# Minibinder design review: 8-oxo-dGTP diphosphatase

The target was 8-oxo-dGTP diphosphatase from Alphaproteobacteria.

Target sequence: MKTVVCVAIVNEDDEILLSQRPPKKHLSGLWEFPGGKVEMGETPENALIREVKEELNIDISQKCIAPLTFSEFDYGDFHLLLLLYICRKWEGNPQSMEKNWLKWVKPNMLRKYAMPPADDALIYSIQDLF

Starting binder: PSREFLRFFKEIAREAKEVNDRMLAMWLNGDPEAVQNQAELRRFIAELAADEGMDRREVRARLRRFRRLAQ

A model of the two together, with the target as the first chain:
């Protein structure tokens, strides 16, 4: 069982940040909401703040994140619990610190980006906010 | 984790997601306590995911309390 946190980072144009591992050729990986695994002894909120700093080099305050929804999925090799937050305010400019492709996407365009099943299940709840 | 635990976890997670979504709707309609209740519910689910040994009757009792907060 893995617990993962992720975040819908929303800019002033109501676009949401997606992240994708870069393909070597024309093959591309799946898009996902930024985030990562919750470590032993770590709160989900602190895990999110740490992971977003590591991946995007932005600073998020716990006061500026809010819980939205969550999903769970059985990938066979492991069972995933995916906890979604929303964030509209941060310090710094999002940068790809792990060589992922980053893209700002309008909520109504989210379904055009191939995502893992657990992430895909979050889209409806995100779209309802706009 | 055992197959029995995964079945139990899926049952609890499905019910908890219904409660979470009601709390989210309450928050969006101006209930300031709903967001804190939602955060506590999510910590509870994460705790269950990390501890297969949690007492199932107590897990269900905690979920019932969250469900009451979402009414």
């Amino acid at each position: 069982m893995k617990t993962v946190v992720c975040v819908a980072i929303v800019n002033e144009d109501d676009e949401i940040l997606l992240s994708q591992r870069p393909p070597k050729k024309h093959l591309s990986g799946l898009w996902e909401f930024p985030g990562g695994k919750v470590e032993m002894g770590e709160t989900p909120e602190n895990a999110l703040i740490r992971e977003v700093k590591e991946e995007l080099n932005i600073d998020i305050s716990q006061k500026c994140i809010a819980p939205l929804t969550f999903s769970e999925f059985d990938y066979g090799d492991f069972h995933l619990l995916l906890l979604l937050y929303i964030c509209r305010k941060w310090e710094g400019n999002p940068q790809s610190m792990e060589k992922n492709w980053l893209k700002w996407v309008k909520p109504n365009m989210l379904r055009k980006y191939a995502m893992p099943p657990a992430d895909d299940a979050l889209i409806y709840s995100i779209q309802d906010l706009f | 984790p055992s197959r029995e635990f995964l079945r139990f976890f899926k049952e609890i997670a499905r019910e908890a997601k219904e409660v979470n979504d009601r709390m989210l709707a309450m928050w969006l309609n101006g209930d300031p306590e709903a967001v804190q209740n939602q955060a506590e519910l999510r910590r509870f689910i994460a705790e269950l995911a990390a501890d297969e040994g949690m007492d199932r009757r107590e897990v269900r009792a905690r979920l019932r309390r969250f469900r009451r907060l979402a009414q």

All structures and binding effects here are predictions, and none has been tested experimentally.

## 1. K17->Y + R43->K

The binder mutations K17->Y + R43->K gave a large predicted loss against the starting design, the first reference. K17 in helix 1 had rested against target F70, and R43 in helix 2 had formed a salt bridge with target E45. The mutant had no reliable pose, and neither mutation could be blamed individually.

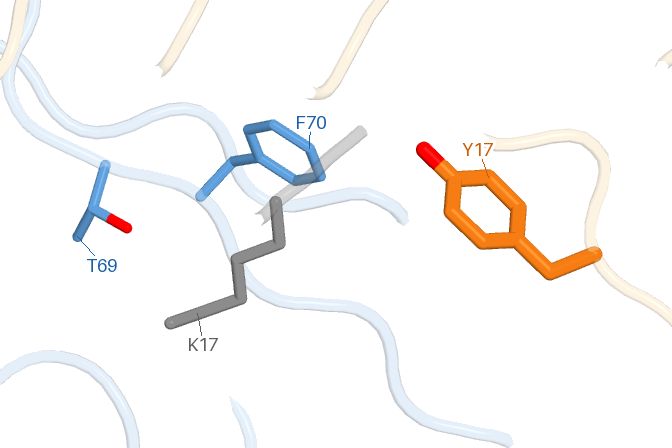
K17->Y is overlaid on the earlier pose near target T69 and F70, with the old side chain gray, the new one orange and target residues blue. Each close-up shows one of several predicted models, with close polar atoms joined by dashes; the text counts only contacts that most of the models share.

## 2. P1->Y

Predicted affinity fell with P1->Y. The binder's N-terminal proline had only grazed target M1, whereas tyrosine packed against it. The added contact did not explain the loss.

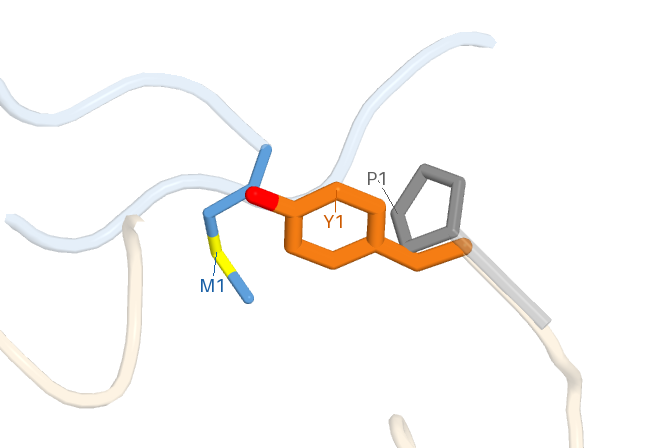
P1->Y is shown beside target M1.

## 3. A16->K

A16->K was computed to be strongly unfavorable. The helix 1 alanine had just reached target F70, and lysine left no dependable pose. A long, charged side chain probably suited this aromatic surface poorly.

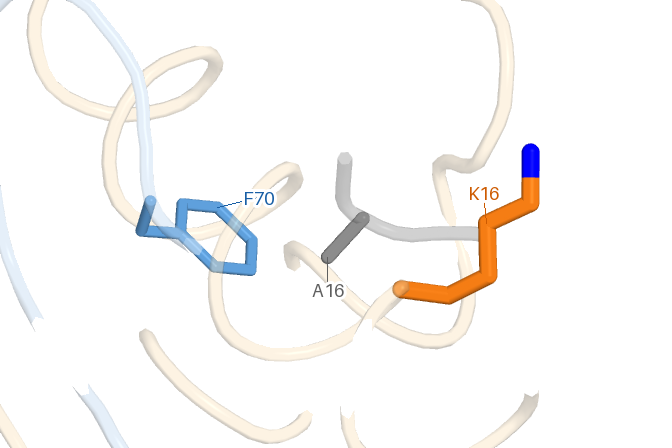
A16->K is overlaid on the earlier pose beside target F70.

## 4. N20->F

N20->F underperformed badly in silico. The helix 1 asparagine had touched target F70 and hydrogen-bonded to the backbone of target L68. Phenylalanine spread across target P67 through F70 but could not make that bond. Binder W27 also lost target A66, while binder V35 and Q38 lost their packing and backbone bond, respectively, at target P67. The ring may have displaced its neighbors.

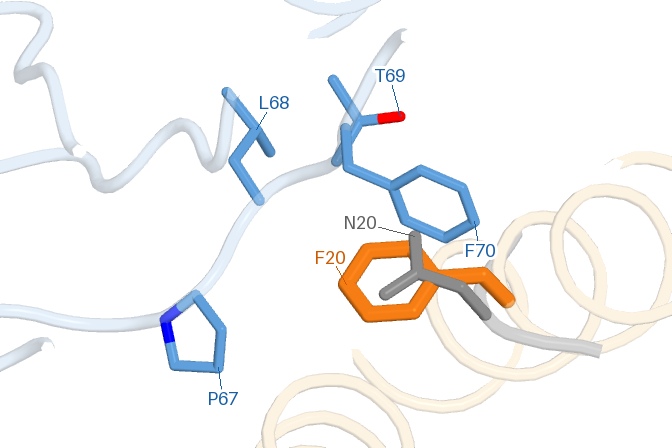
N20->F is shown with target P67, L68, T69 and F70.

## 5. F5->L

F5->L brought a large predicted loss. The helix 1 phenylalanine had brushed target M1; leucine made no stable contact, and binder V35 lost target P67. Such small changes hardly accounted for the result, though F5 may have supported the binder's own fold.

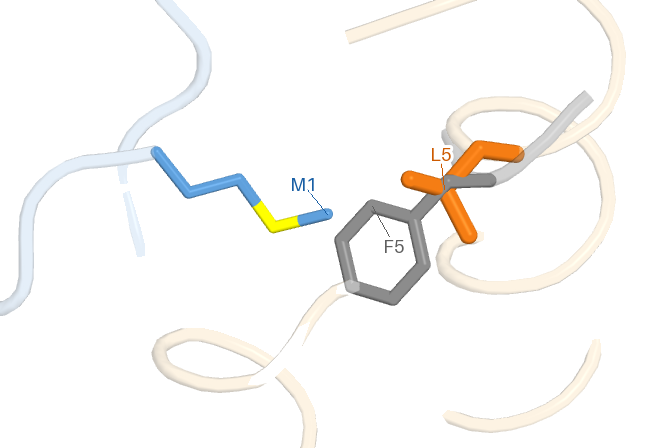
F5->L is shown near target M1.

## 6. A16->V

Predicted affinity rose with A16->V, which became the reference. Valine packed against target F70, which alanine had scarcely reached, and binder K17 gained a hydrogen bond to that residue's backbone. Binder N20 and V35 lost their packing on target F70 and P67, respectively. A compact nonpolar group apparently covered the ring in a way lysine could not.

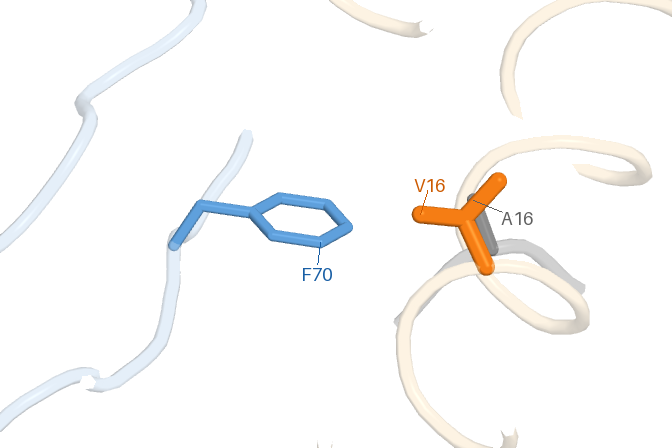
A16->V is shown beside target F70.

## 7. F9->L

F9->L was computed to be highly unfavorable. From helix 1, phenylalanine had spanned target M1, E72, H79 and L81, and no reliable pose emerged with leucine. Hydrophobicity alone seemed insufficient here without the ring's breadth.

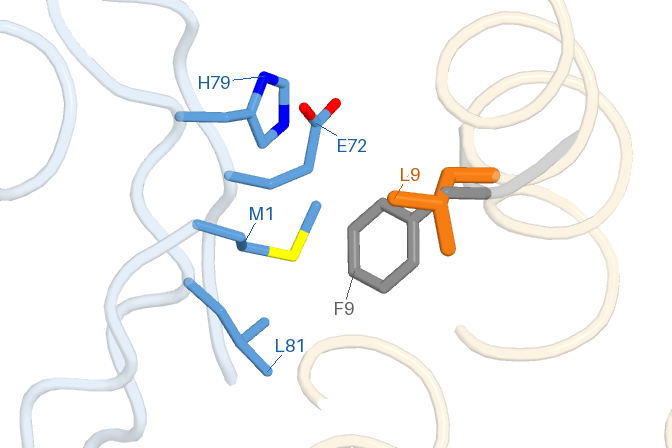
F9->L is overlaid on the earlier pose with target M1, E72, H79 and L81.

## 8. F5->W + A49->L

Predicted affinity fell sharply with F5->W + A49->L. Binder F5 had lightly touched target M1, and A49 in helix 2 had packed against it. The mutant could not be placed with confidence. Enlarging both may have crowded the target's N-terminus, but their effects were not separated.

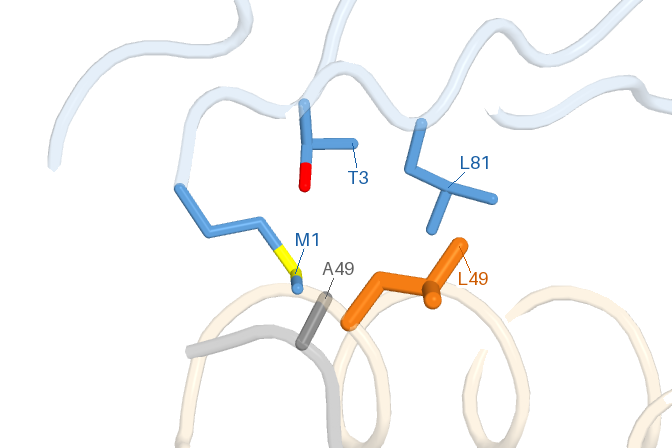
A49->L is overlaid on the earlier pose with target M1, T3 and L81.

## 9. A49->V

A49->V underperformed the reference in silico. Valine kept alanine's contact with target M1 and added target K2 and L81. Binder F5 and L6 also settled against target M1, and binder R42 against target T69. These gains left the loss unexplained, although valine is generally less comfortable in a helix than alanine.

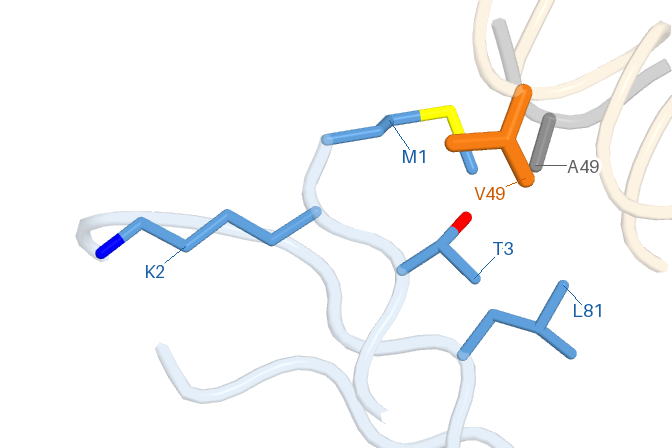
A49->V is shown with target M1, K2, T3 and L81.

## 10. V16->I

V16->I left predicted affinity essentially unchanged, so valine stayed. Both side chains lay against target F70, which binder I45 now also reached. The extra carbon appeared to be tolerated without adding any benefit.

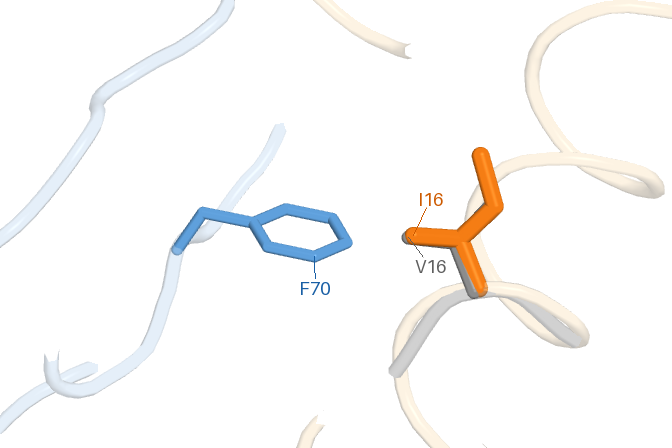
V16->I is shown beside target F70.

## 11. A13->L + A39->K

A13->L + A39->K produced a predicted gain and became the reference. In helix 1, A13 had grazed target F70 and E72; leucine packed against both and target L81. In helix 2, A39 had grazed target E45 and P67; lysine packed against both and hydrogen-bonded to the backbone of target Q62.

Binder N20 and I45 gained contact with target F70, and binder W27 with target I86, while binder R42 lost target Y85. Better nonpolar filling and a positive charge near target E45 were both plausible contributors, but neither was isolated.

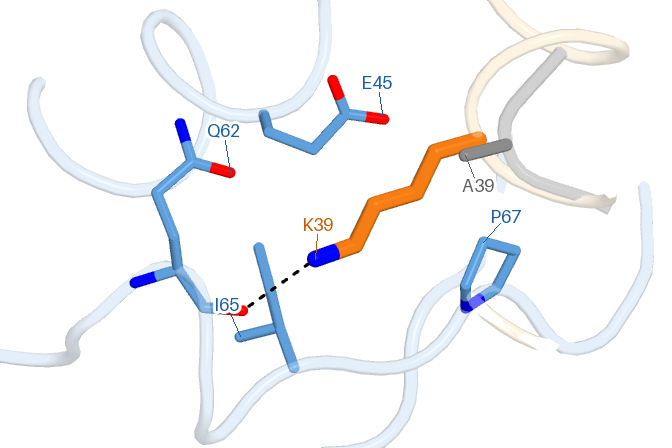
A39->K is shown with target E45, Q62, I65 and P67.

## 12. L13->V + L28->W

L13->V + L28->W fell far short of the reference in silico. Valine kept target F70 but no longer reached target E72 or L81. Tryptophan, late in helix 1, touched target L129 just as leucine had. Binder W27 and I45 lost their recently gained contacts, and packing around target M1 and H79 changed. Shortening binder residue 13 may have left a gap, though the tryptophan could also have been responsible.

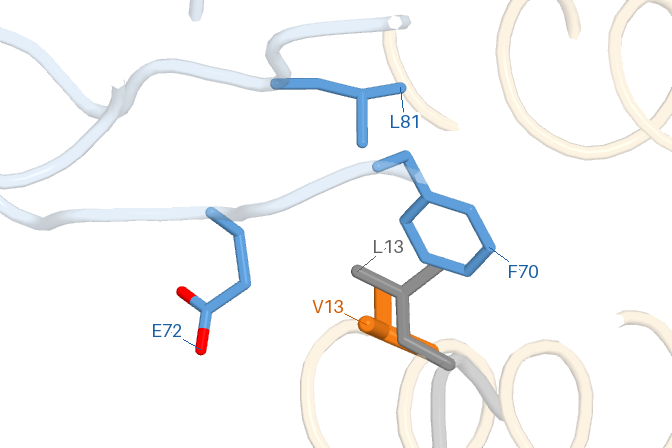
L13->V is shown with target F70, E72 and L81.

## 13. N20->H

N20->H was computed to be unfavorable. Histidine lay against target L68, T69 and F70 but lacked asparagine's bond to the L68 backbone. Binder K10, L13 and W27 each lost a contact, while binder F5, K39 and R42 each gained one. Both rings tried here gave up the same hydrogen bond, suggesting that it mattered more than extra packing.

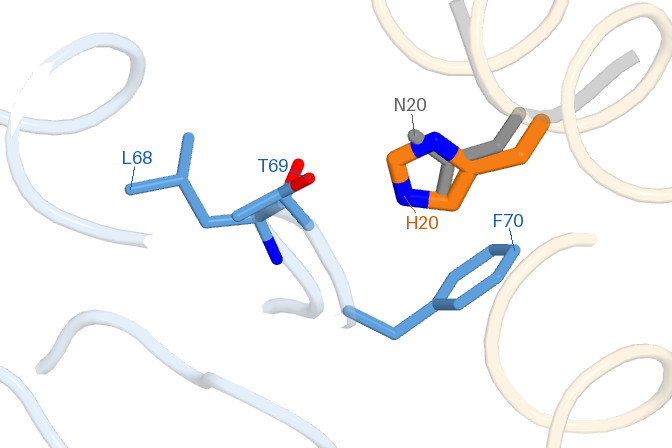
N20->H is shown with target L68, T69 and F70.

## 14. F5->R + A49->L

A large predicted loss followed F5->R + A49->L. Arginine gave up phenylalanine's light contact with target M1, while leucine kept alanine's contact there and added target L81. Binder A46 gained target P44, but binder P1 lost target M1, and binder K10 and L13 lost target E72. Either mutation could have contributed, since single changes at both positions had also underperformed in silico.

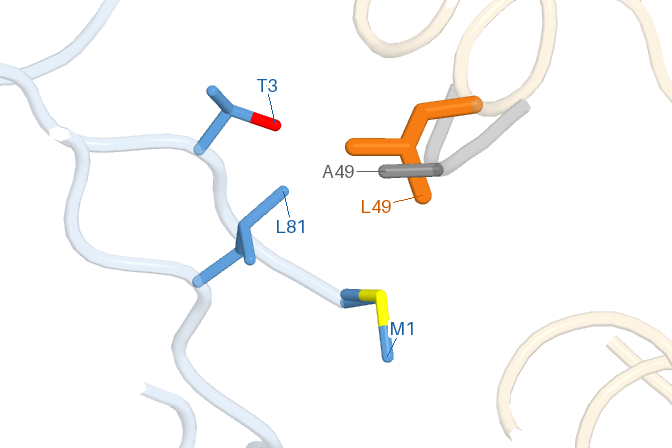
A49->L is shown with target M1, T3 and L81.

## 15. K39->E

Predicted affinity dropped with K39->E. Glutamate still touched target E45 and P67, but it lost the bond to the target Q62 backbone and put a negative charge beside target E45. Repulsion and the missing hydrogen-bond donor probably both counted.

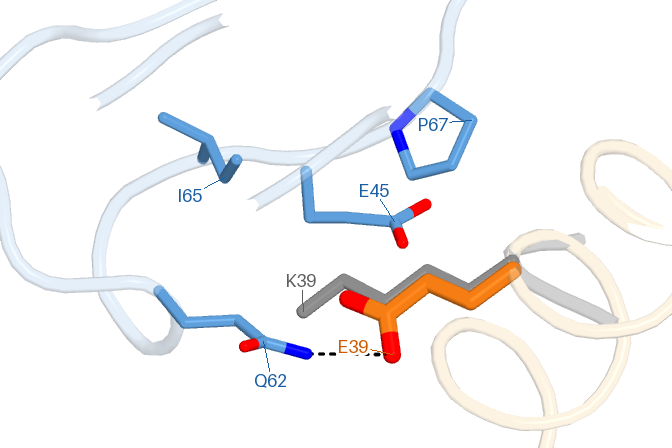
K39->E is shown with target E45, Q62, I65 and P67.

## 16. R42->P

R42->P was a severe predicted loss. The helix 2 arginine had packed against target P67 and L83, whereas proline held no lasting contact. The pose moved, and binder K10, L13 and W27 lost target E72, L81 and I86, respectively. Proline probably distorted the helix as well as vacating the site.

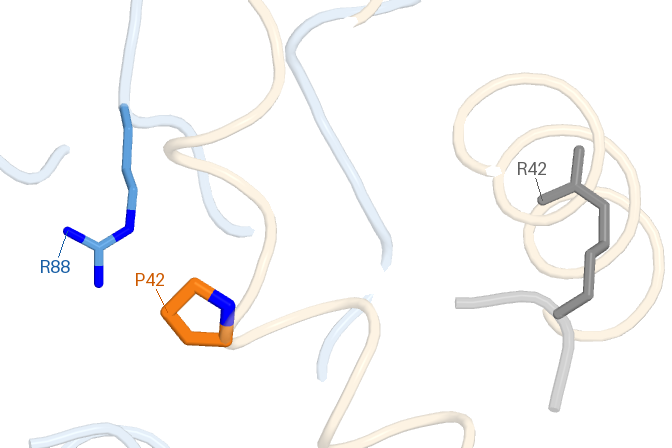
R42->P is shown with target R88, the old binder overlaid on the new pose.

## 17. R42->F

R42->F outperformed the reference in silico and replaced it. Phenylalanine kept arginine's contacts with target P67 and L83 and added target T69, F70 and Y85. Binder R43 gained target P44, while binder N20 lost target F70. This largely nonpolar patch apparently suited a broad ring better than a charged chain.

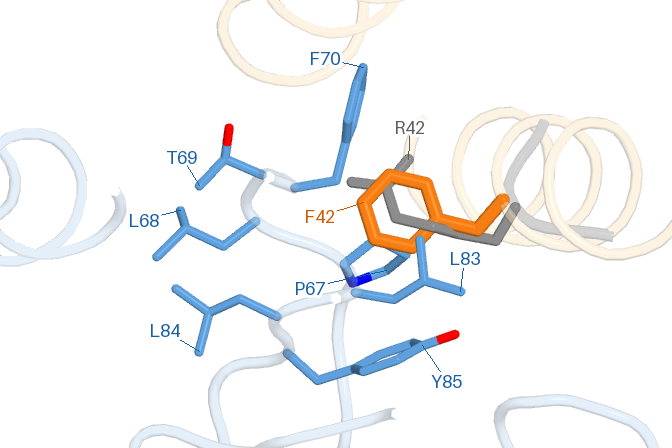
R42->F is shown with target P67, L68, T69, F70, L83, L84 and Y85.

## The resulting design

Mutant 17 was the best design, carrying A13->L + A16->V + A39->K + R42->F. It had a confidently modeled interface and a large predicted gain over the start.

Final binder: PSREFLRFFKEILREVKEVNDRMLAMWLNGDPEAVQNQKELFRFIAELAADEGMDRREVRARLRRFRRLAQ

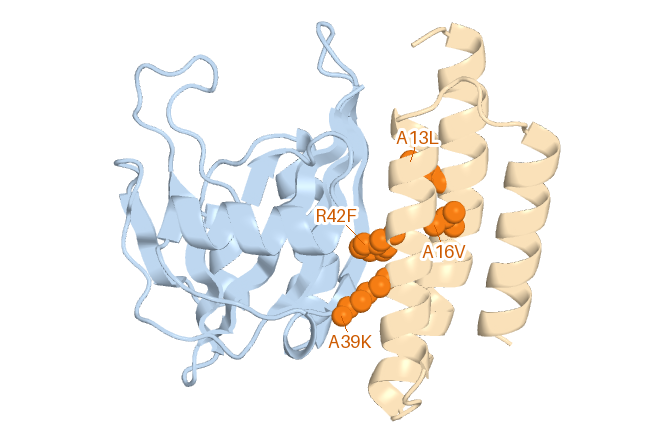
The final complex is shown with the target pale blue, the binder pale orange and side chains that differ from the start as orange spheres.

## What the target wants

The predictions favored nonpolar coverage of the target's strands around F70, L81 and L83. On the binder, this meant phenylalanine at 9 and 42, valine or isoleucine at 16, and probably leucine at 13, which was never tested alone. Binder W27 and I45 added packing but were not varied.

The favored polar residues were binder N20, bonded to the target L68 backbone, and binder K39, near target E45 and bonded to the target Q62 backbone. Binder Q38's bond to the target P67 backbone and binder R43's salt bridge with target E45 were also retained, though their individual value was untested.

The predictions argued against lysine at binder position 16, rings at 20, glutamate at 39 and proline at 42. Near target M1, they favored keeping binder P1, F5 and A49, even when a replacement made more contacts.